# A minibinder against a Vibrio NERD domain-containing protein

## The starting interface

The starting design was a 75-residue minibinder that rested its second and fourth helices against a NERD domain-containing protein from Vibrio, whose sequence here may represent a single domain. All structures and binding outcomes described below were computed, not measured.

Target sequence: MLSLPLFDFCRSNELPAVNLQGLTAEQGDKLRQDYGLLKKQLCELPHLAGHIYMHLSLPHSEWIADCVVLYRGLIFVIAIDQQSDTYQQHDLVTAHAMARALKEHHSASRDKFIIPVLLAPNAAPQGSAIQVSEDLVAATMCDTGEHLAALIEHFSNQYKDDEILADEWL

Starting binder sequence: SPLYISKEEAIAKIEAKELTFESLALFAVEAITKENVDELVEEVKKLISEVYDEKEAKNFSRALEQLISILKQHQ

Predicted structure:
Amino acid sequence: MLSLPLFDFCRSNELPAVNLQGLTAEQGDKLRQDYGLLKKQLCELPHLAGHIYMHLSLPHSEWIADCVVLYRGLIFVIAIDQQSDTYQQHDLVTAHAMARALKEHHSASRDKFIIPVLLAPNAAPQGSAIQVSEDLVAATMCDTGEHLAALIEHFSNQYKDDEILADEWL
Amino acid sequence: SPLYISKEEAIAKIEAKELTFESLALFAVEAITKENVDELVEEVKKLISEVYDEKEAKNFSRALEQLISILKQHQ
């Protein structure tokens, strides 16, 4: 698992070797690919106050999220499919189910806007309709990863809230 | 783990009060393949409302509607 402030994530040049401990070779390779993908976009955000988790075992579930970003009071639950050339149905629904589990079972997430995101770098670029539930869960947003910063900014400009402190969220 | 669950499996989980957001998501993947998807969704939502309390039933039904909407956009 990787966990650090967005500012420190963007200042780092390489994934620390300590964050690979306990991972299989395949998990480590995926974490490195995901790290490189996220670095390209998250460091373009105009405000780097926030927190990033990678390869996070979600509380109250059996799921491992590829990435969670806490940014301007919002929670982005990010699934990353480095292999497929389409947005897989299983990935779309799993990202949404992770967001729902956080909303309903994780007290520090219950009152927050949660945006599930599926990144597929090998898929065709595709716009997603924005749909937000009354309990502040978005329908899964799709992107290649090339517009992740713009996606995060769009939601945070419309829906920003008090900062989520990482030591209070986990 | 399964890539989907059938209507019968979803009904069994609801009746046992074992429905989760994951099993609901797997049902949605199955349901979207059917010509009568809207009827299946309404039938499952009615059963959820009969078994779960108002708040839990609303949460599950809302999640199911979002899941179906997500899947329809990516067909």
């Amino acid at each position: 698992m990787l966990s650090l402030p967005l500012f420190d994530f963007c200042r780092s040049n390489e994934l620390p070797a300590v964050n690979l401990q306990g991972l299989t070779a395949e998990q480590g390779d995926k974490l490195r690919q995901d790290y490189g993908l996220l670095k390209k976009q998250l460091c373009e955000l105009p405000h780097l106050a926030g927190h990033i988790y990678m390869h996070l075992s979600l509380p109250h579930s059996e799921w491992i999220a590829d990435c969670v970003v806490l940014y301007r009071g919002l929670i982005f639950v990010i699934a990353i499919d480095q292999q497929s050339d389409t947005y897989q149905q299983h990935d779309l629904v799993t990202a949404h189910a992770m967001a729902r589990a956080l909303k309903e079972h994780h007290s520090a997430s219950r009152d927050k806007f949660i945006i599930p995101v599926l990144l597929a770098p090998n898929a065709a670029p595709q716009g997603s309709a924005i749909q937000v539930s009354e309990d502040l869960v978005a329908a899964t947003m799709c992107d290649t990863g090339e517009h992740l910063a713009a996606l995060i900014e769009h939601f945070s400009n419309q829906y920003k809230d008090d900062e989520i402190l990482a030591d209070e969220w986990l | 783990s399964p890539l989907y669950i059938s209507k019968e499996e979803a009904i069994a989980k609801i009746e046992a009060k074992e429905l989760t957001f994951e099993s609901l998501a797997l049902f949605a993947v199955e349901a979207i393949t059917k010509e009568n998807v809207d009827e299946l969704v309404e039938e499952v939502k009615k059963l959820i409302s009969e078994v779960y309390d108002e708040k839990e039933a609303k949460n599950f039904s809302r999640a199911l509607e979002q899941l179906i909407s997500i899947l329809k956009q990516h067909q």

Binder helix 2 lay along a helical stretch of the target, with Phe21 against target Ala97, Arg100, Ala101 and Glu104, and Ala25 and Val29 against target Val93. Helix 4 followed the same stretch and also reached the neighbouring loops. It ran from salt bridges with target Glu134 and Asp135 at one end to contacts with target Leu92, Gln126 and Cys142 at the other.

Each mutant was built on, and compared with, the best design so far, here called the baseline.

## Helix 4 and the Trp63 edge

The first mutant was A63E+H74L. Binder Ala63 had sat against target Arg100, while His74 had touched Leu92 and Cys142 and hydrogen-bonded to Gln126. Predicted affinity turned out far lower, and the mutant could not be placed on the target with confidence. Glutamate may have been too large for the alanine's space despite the nearby positive charge, and leucine could not keep the hydrogen bond, but neither swap was tested alone.

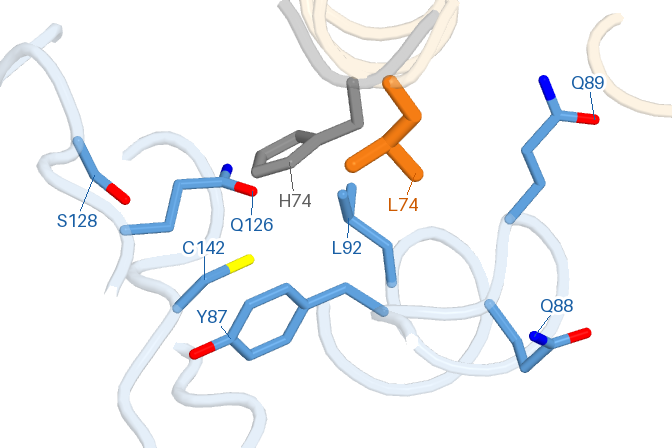
H74L near target Leu92, Gln126 and Cys142, with the old side chain in gray, the new one in orange and target residues in blue. Dashes in these pictures mark polar contacts in a single prediction; the description keeps to bonds found in a majority of the models.

E22Y+H74F replaced binder Glu22, which had rested on target Trp63, and again changed His74 beside Leu92, Gln126 and Cys142. The computed reading was a large loss in affinity. Tyr22 stayed on Trp63, and Phe74 touched Tyr87 as well as the histidine's partners, but the hydrogen bond to Gln126 was gone. Binder Phe21 also left Ala97, and Arg62 left Arg100. Both mutants lacking His74 were consistent with a need for its polar ring, although each carried a second swap.

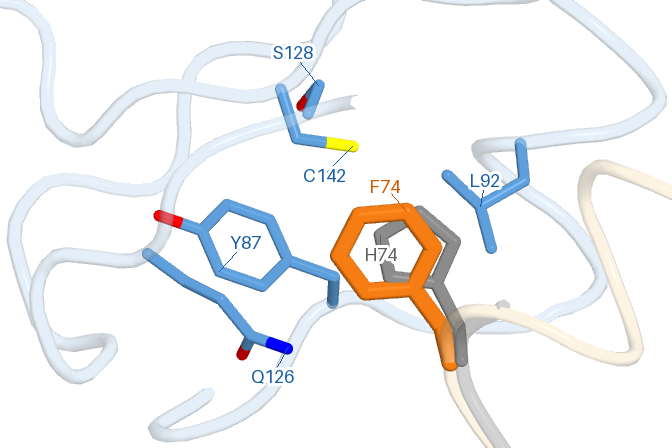
H74F among target Tyr87, Leu92, Gln126 and Cys142.

Q66L changed a binder glutamine that had lain against target His96 and hydrogen-bonded to His96, Arg100 and the backbone of Val137. The swap was predicted to be strongly destabilizing for binding, and no reliable pose emerged. Leucine cannot make these bonds, which this baseline may have needed to hold helix 4 in place.

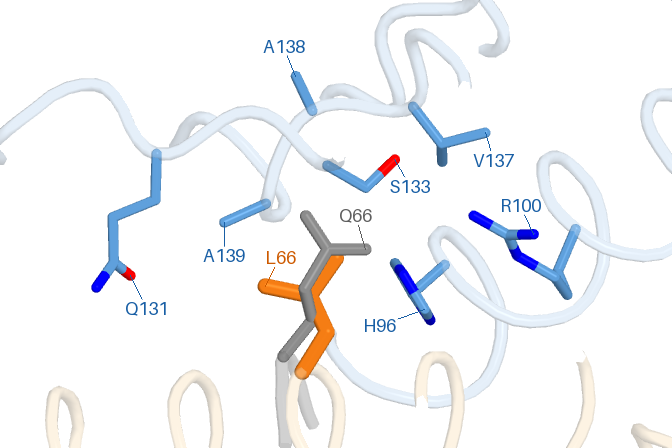
Q66L beside target His96, Arg100 and Val137.

## In and around the Val93 and His96 face

L67M altered binder Leu67, which had packed against target Val93 and His96. Modelled affinity came out higher, and the mutant became the baseline. Met67 kept both partners and reached Ala97, although binder Val29 slipped off Val93. The flexible, unbranched side chain plausibly fitted this surface more easily than leucine had.

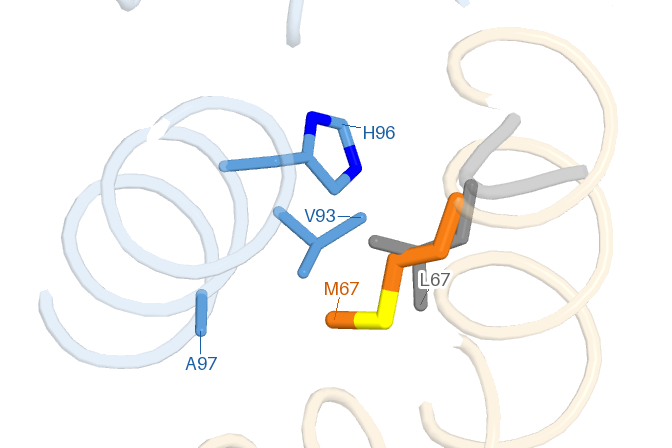
L67M against target Val93, His96 and Ala97.

A25E replaced binder Ala25, whose methyl group had met target Val93. The prediction pointed to a large loss in affinity. Glu25 still touched Val93 and gained packing and a hydrogen bond with Thr94, but binder Phe21 lost Ala97 and Met67 lost His96. The longer side chain probably wedged the surfaces apart, at a cost that the new bond did not repay.

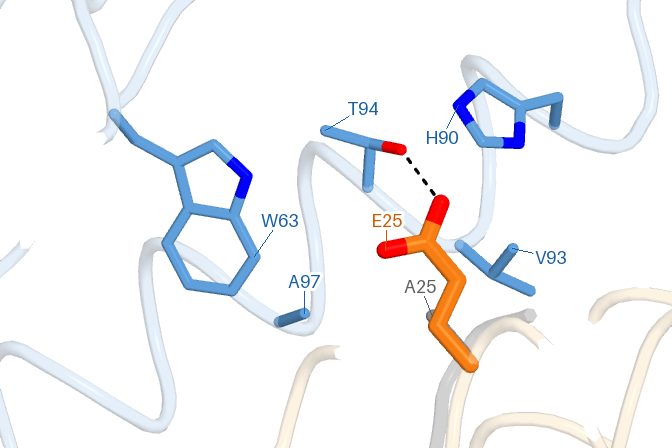
A25E next to target Val93, Thr94 and Ala97.

V51T changed a residue in binder helix 3 that had no persistent contact with the target. The computed verdict was neutral for binding, and the baseline stood. Thr51 likewise stayed clear of the interface, and its similar shape presumably left the fold little changed.

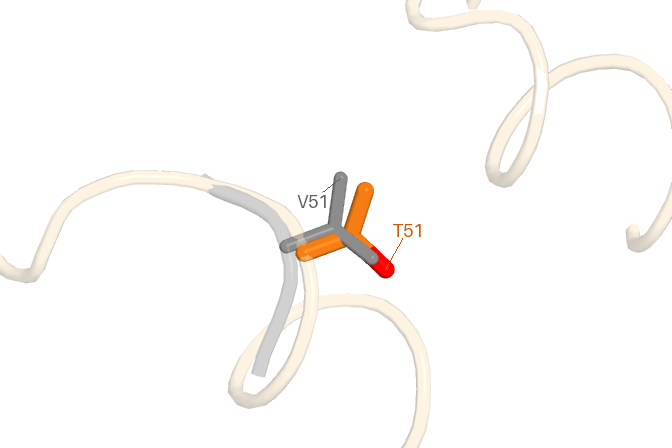
V51T, with no target residue near enough to be drawn.

I70L changed binder Ile70, which had been nestled among target Leu92, His96, Ala139 and Thr140. Predicted affinity was essentially unchanged, and isoleucine was retained. Leu70 touched only Leu92 and Thr140, suggesting that a hydrophobic side chain of this size sufficed without an exact fit.

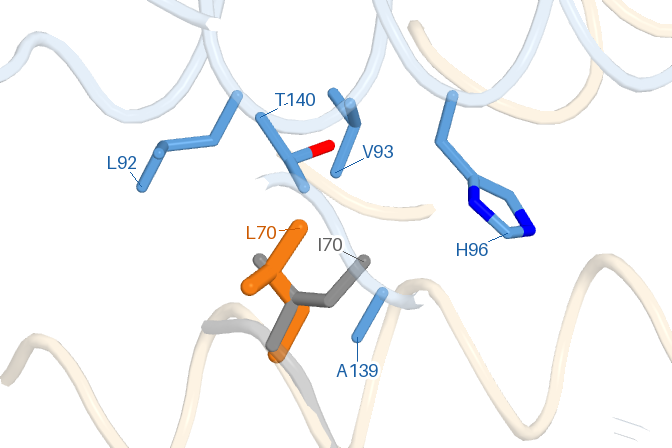
I70L among target Leu92, His96, Ala139 and Thr140.

In E22K+M67D, the residues replaced were binder Glu22, which in this baseline both touched and hydrogen-bonded to target Trp63, and Met67, which had covered Val93, His96 and Ala97. The computed reading was a gain in affinity, and both swaps were carried forward.

Lys22 stayed against Trp63 without the hydrogen bond. Asp67 gave up Ala97, remained on Val93 and formed a hydrogen bond to His96. Elsewhere, binder Val29 met Gln89 and Ile70 left Leu92. A directed bond to the histidine may have been worth more than methionine's extra packing, and lysine may have suited the generally acidic target, but their contributions could not be separated.

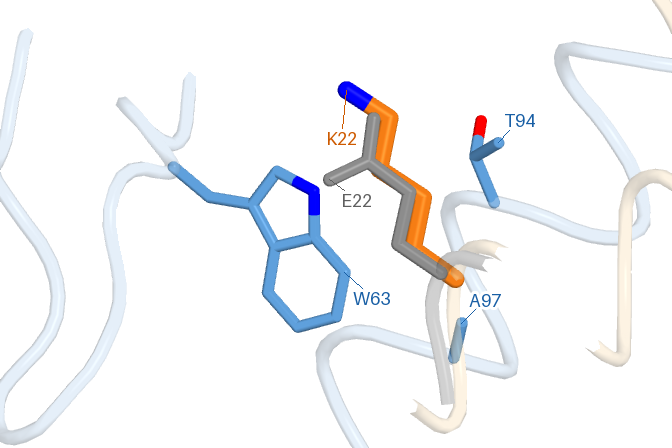
E22K near target Trp63, Thr94 and Ala97.

## The rim and the loop side

T33D changed binder Thr33, a helix 2 residue with no lasting target contact. The swap was predicted to be neutral for binding and was not kept. Asp33 only grazed target Gln89, probably leaving its charge mostly in solvent.

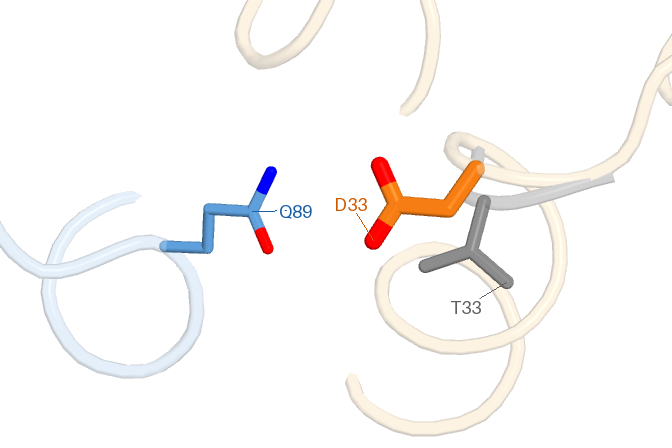
T33D near target Gln89.

L3K+I32V changed binder Leu3, a loop residue that now leaned on target His90, and Ile32, which had brushed Gln89. Modelled affinity turned out lower, so the baseline remained. Lys3 and Val32 kept the same partners, and the contacts therefore did not explain the loss. Reduced hydrophobic burial at either position was one possibility.

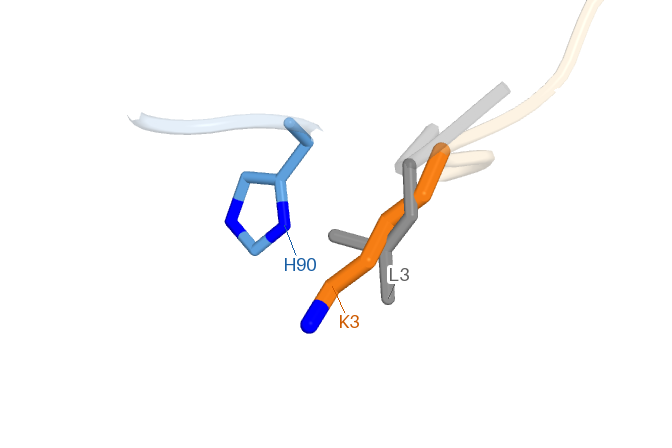
L3K beside target His90.

Q66L was then made on the baseline carrying Lys22 and Asp67, where binder Gln66 still bonded to target His96, Arg100 and the Val137 backbone. This time the prediction showed no real difference, and glutamine was retained. Leu66 packed against His96 and Ala139, while binder Gln73 gained a hydrogen bond to the backbone of Ala129. The bond from Asp67 to His96 may have made the glutamine dispensable, though the two backgrounds also differed at position 22.

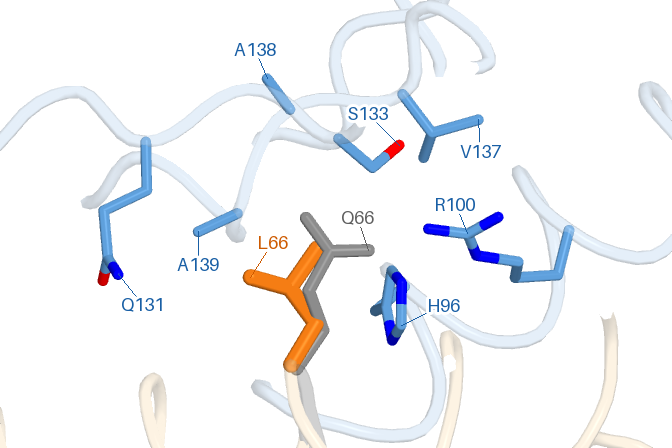
Q66L near target His96, Arg100, Val137 and Ala139.

S23D+T33D changed two positions in binder helix 2, neither of which had a consistent target partner. The computed verdict was neutral, and neither swap was adopted. Asp23 made no steady contact and Asp33 again just skimmed target Gln89, so both charges probably lay too far out to matter.

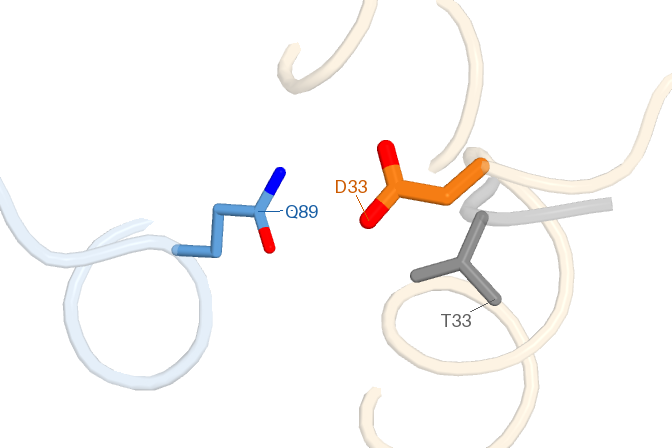
T33D, from the double mutant, beside target Gln89.

S69H replaced binder Ser69, which had hydrogen-bonded to target Gln131. Predicted affinity stayed about level, leaving the baseline in place. His69 rested against Gln131, binder Gln66 took up a hydrogen bond to that residue, and Ile70 regained Leu92. These rearrangements may have offset the loss of the serine's bond.

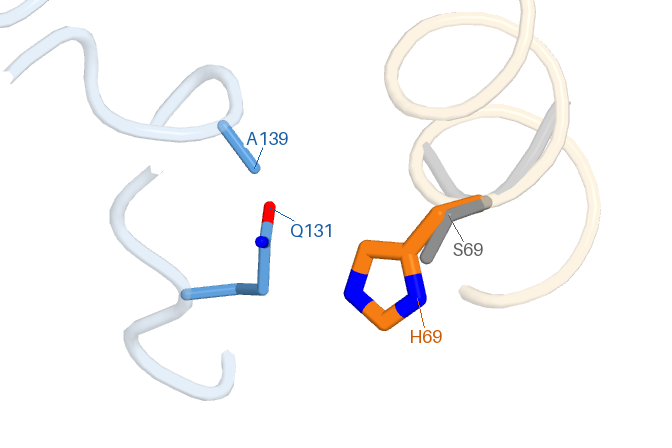
S69H near target Gln131 and Ala139.

## The acidic loop and the Val93 patch

R62N+L71H changed binder Arg62, which had formed salt bridges with target Glu134 and Asp135 despite lying against the like-charged Arg100, and Leu71, which had packed on Gln89 and Val93. The computed reading was a large loss in affinity, with no dependable placement on the target. Asparagine could not supply the salt bridges, and histidine brought a polar ring to the Val93 patch. Either or both could have been responsible.

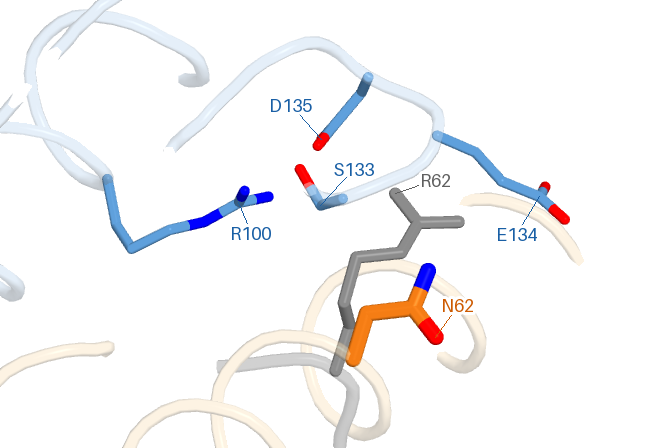
R62N near target Arg100, Glu134 and Asp135.

A25M changed binder Ala25, still seated against target Val93. The swap was predicted to be strongly destabilizing, and the binder no longer settled into a convincing pose. Since both charged glutamate and hydrophobic methionine fared badly here, size was the likeliest problem.

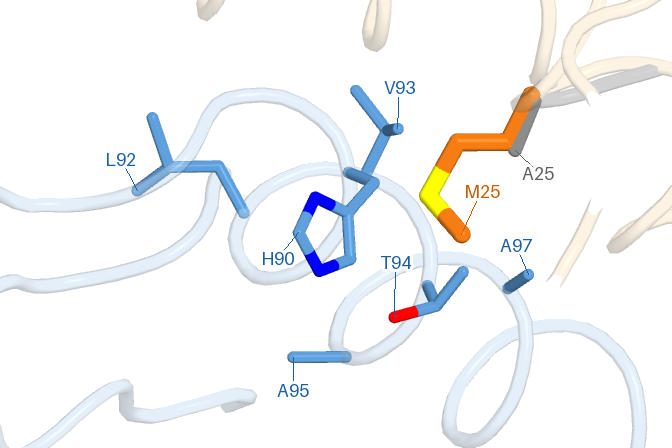
A25M, with the mutant laid onto the baseline's pose, near target Val93, Thr94 and Ala97.

## What the target wants from a binder

The best design overall came from E22K+M67D. It differed from the start by E22K+L67D and was predicted to bind better, with a confidently modelled interface.

Final binder sequence: SPLYISKEEAIAKIEAKELTFKSLALFAVEAITKENVDELVEEVKKLISEVYDEKEAKNFSRALEQDISILKQHQ

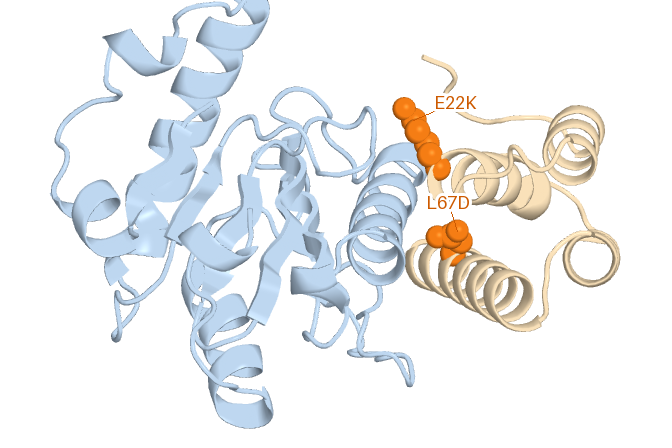
The final complex, with the target in pale blue, the binder in pale orange and the side chains that differ from the start as orange spheres.

The predictions favored close packing along the target's helical face, with polar partners for His96 and the adjoining loops. Binder position 25 needed to stay small against target Val93. At position 67, methionine improved on leucine, and an aspartate bonded to His96 did better still when accompanied by Lys22 on Trp63. Gln66 was the safer choice beside it, since leucine there was tolerated only in that later background. Position 70 accepted isoleucine or leucine, and position 69 serine or histidine, while the swaps at 23, 33 and 51 made little difference.

With less certainty, because they were changed only in pairs, the predictions favored keeping binder Arg62 at target Glu134 and Asp135, small Ala63 against Arg100, hydrophobic Leu71 on Val93, His74 bonded to Gln126, and Leu3 and Ile32 at the rim. Binder Phe21 packed broadly around Arg100 but was never varied. The changes to avoid were added bulk at position 25 and, more tentatively, the removal of a hydrogen bond or salt bridge that no neighbouring residue could replace.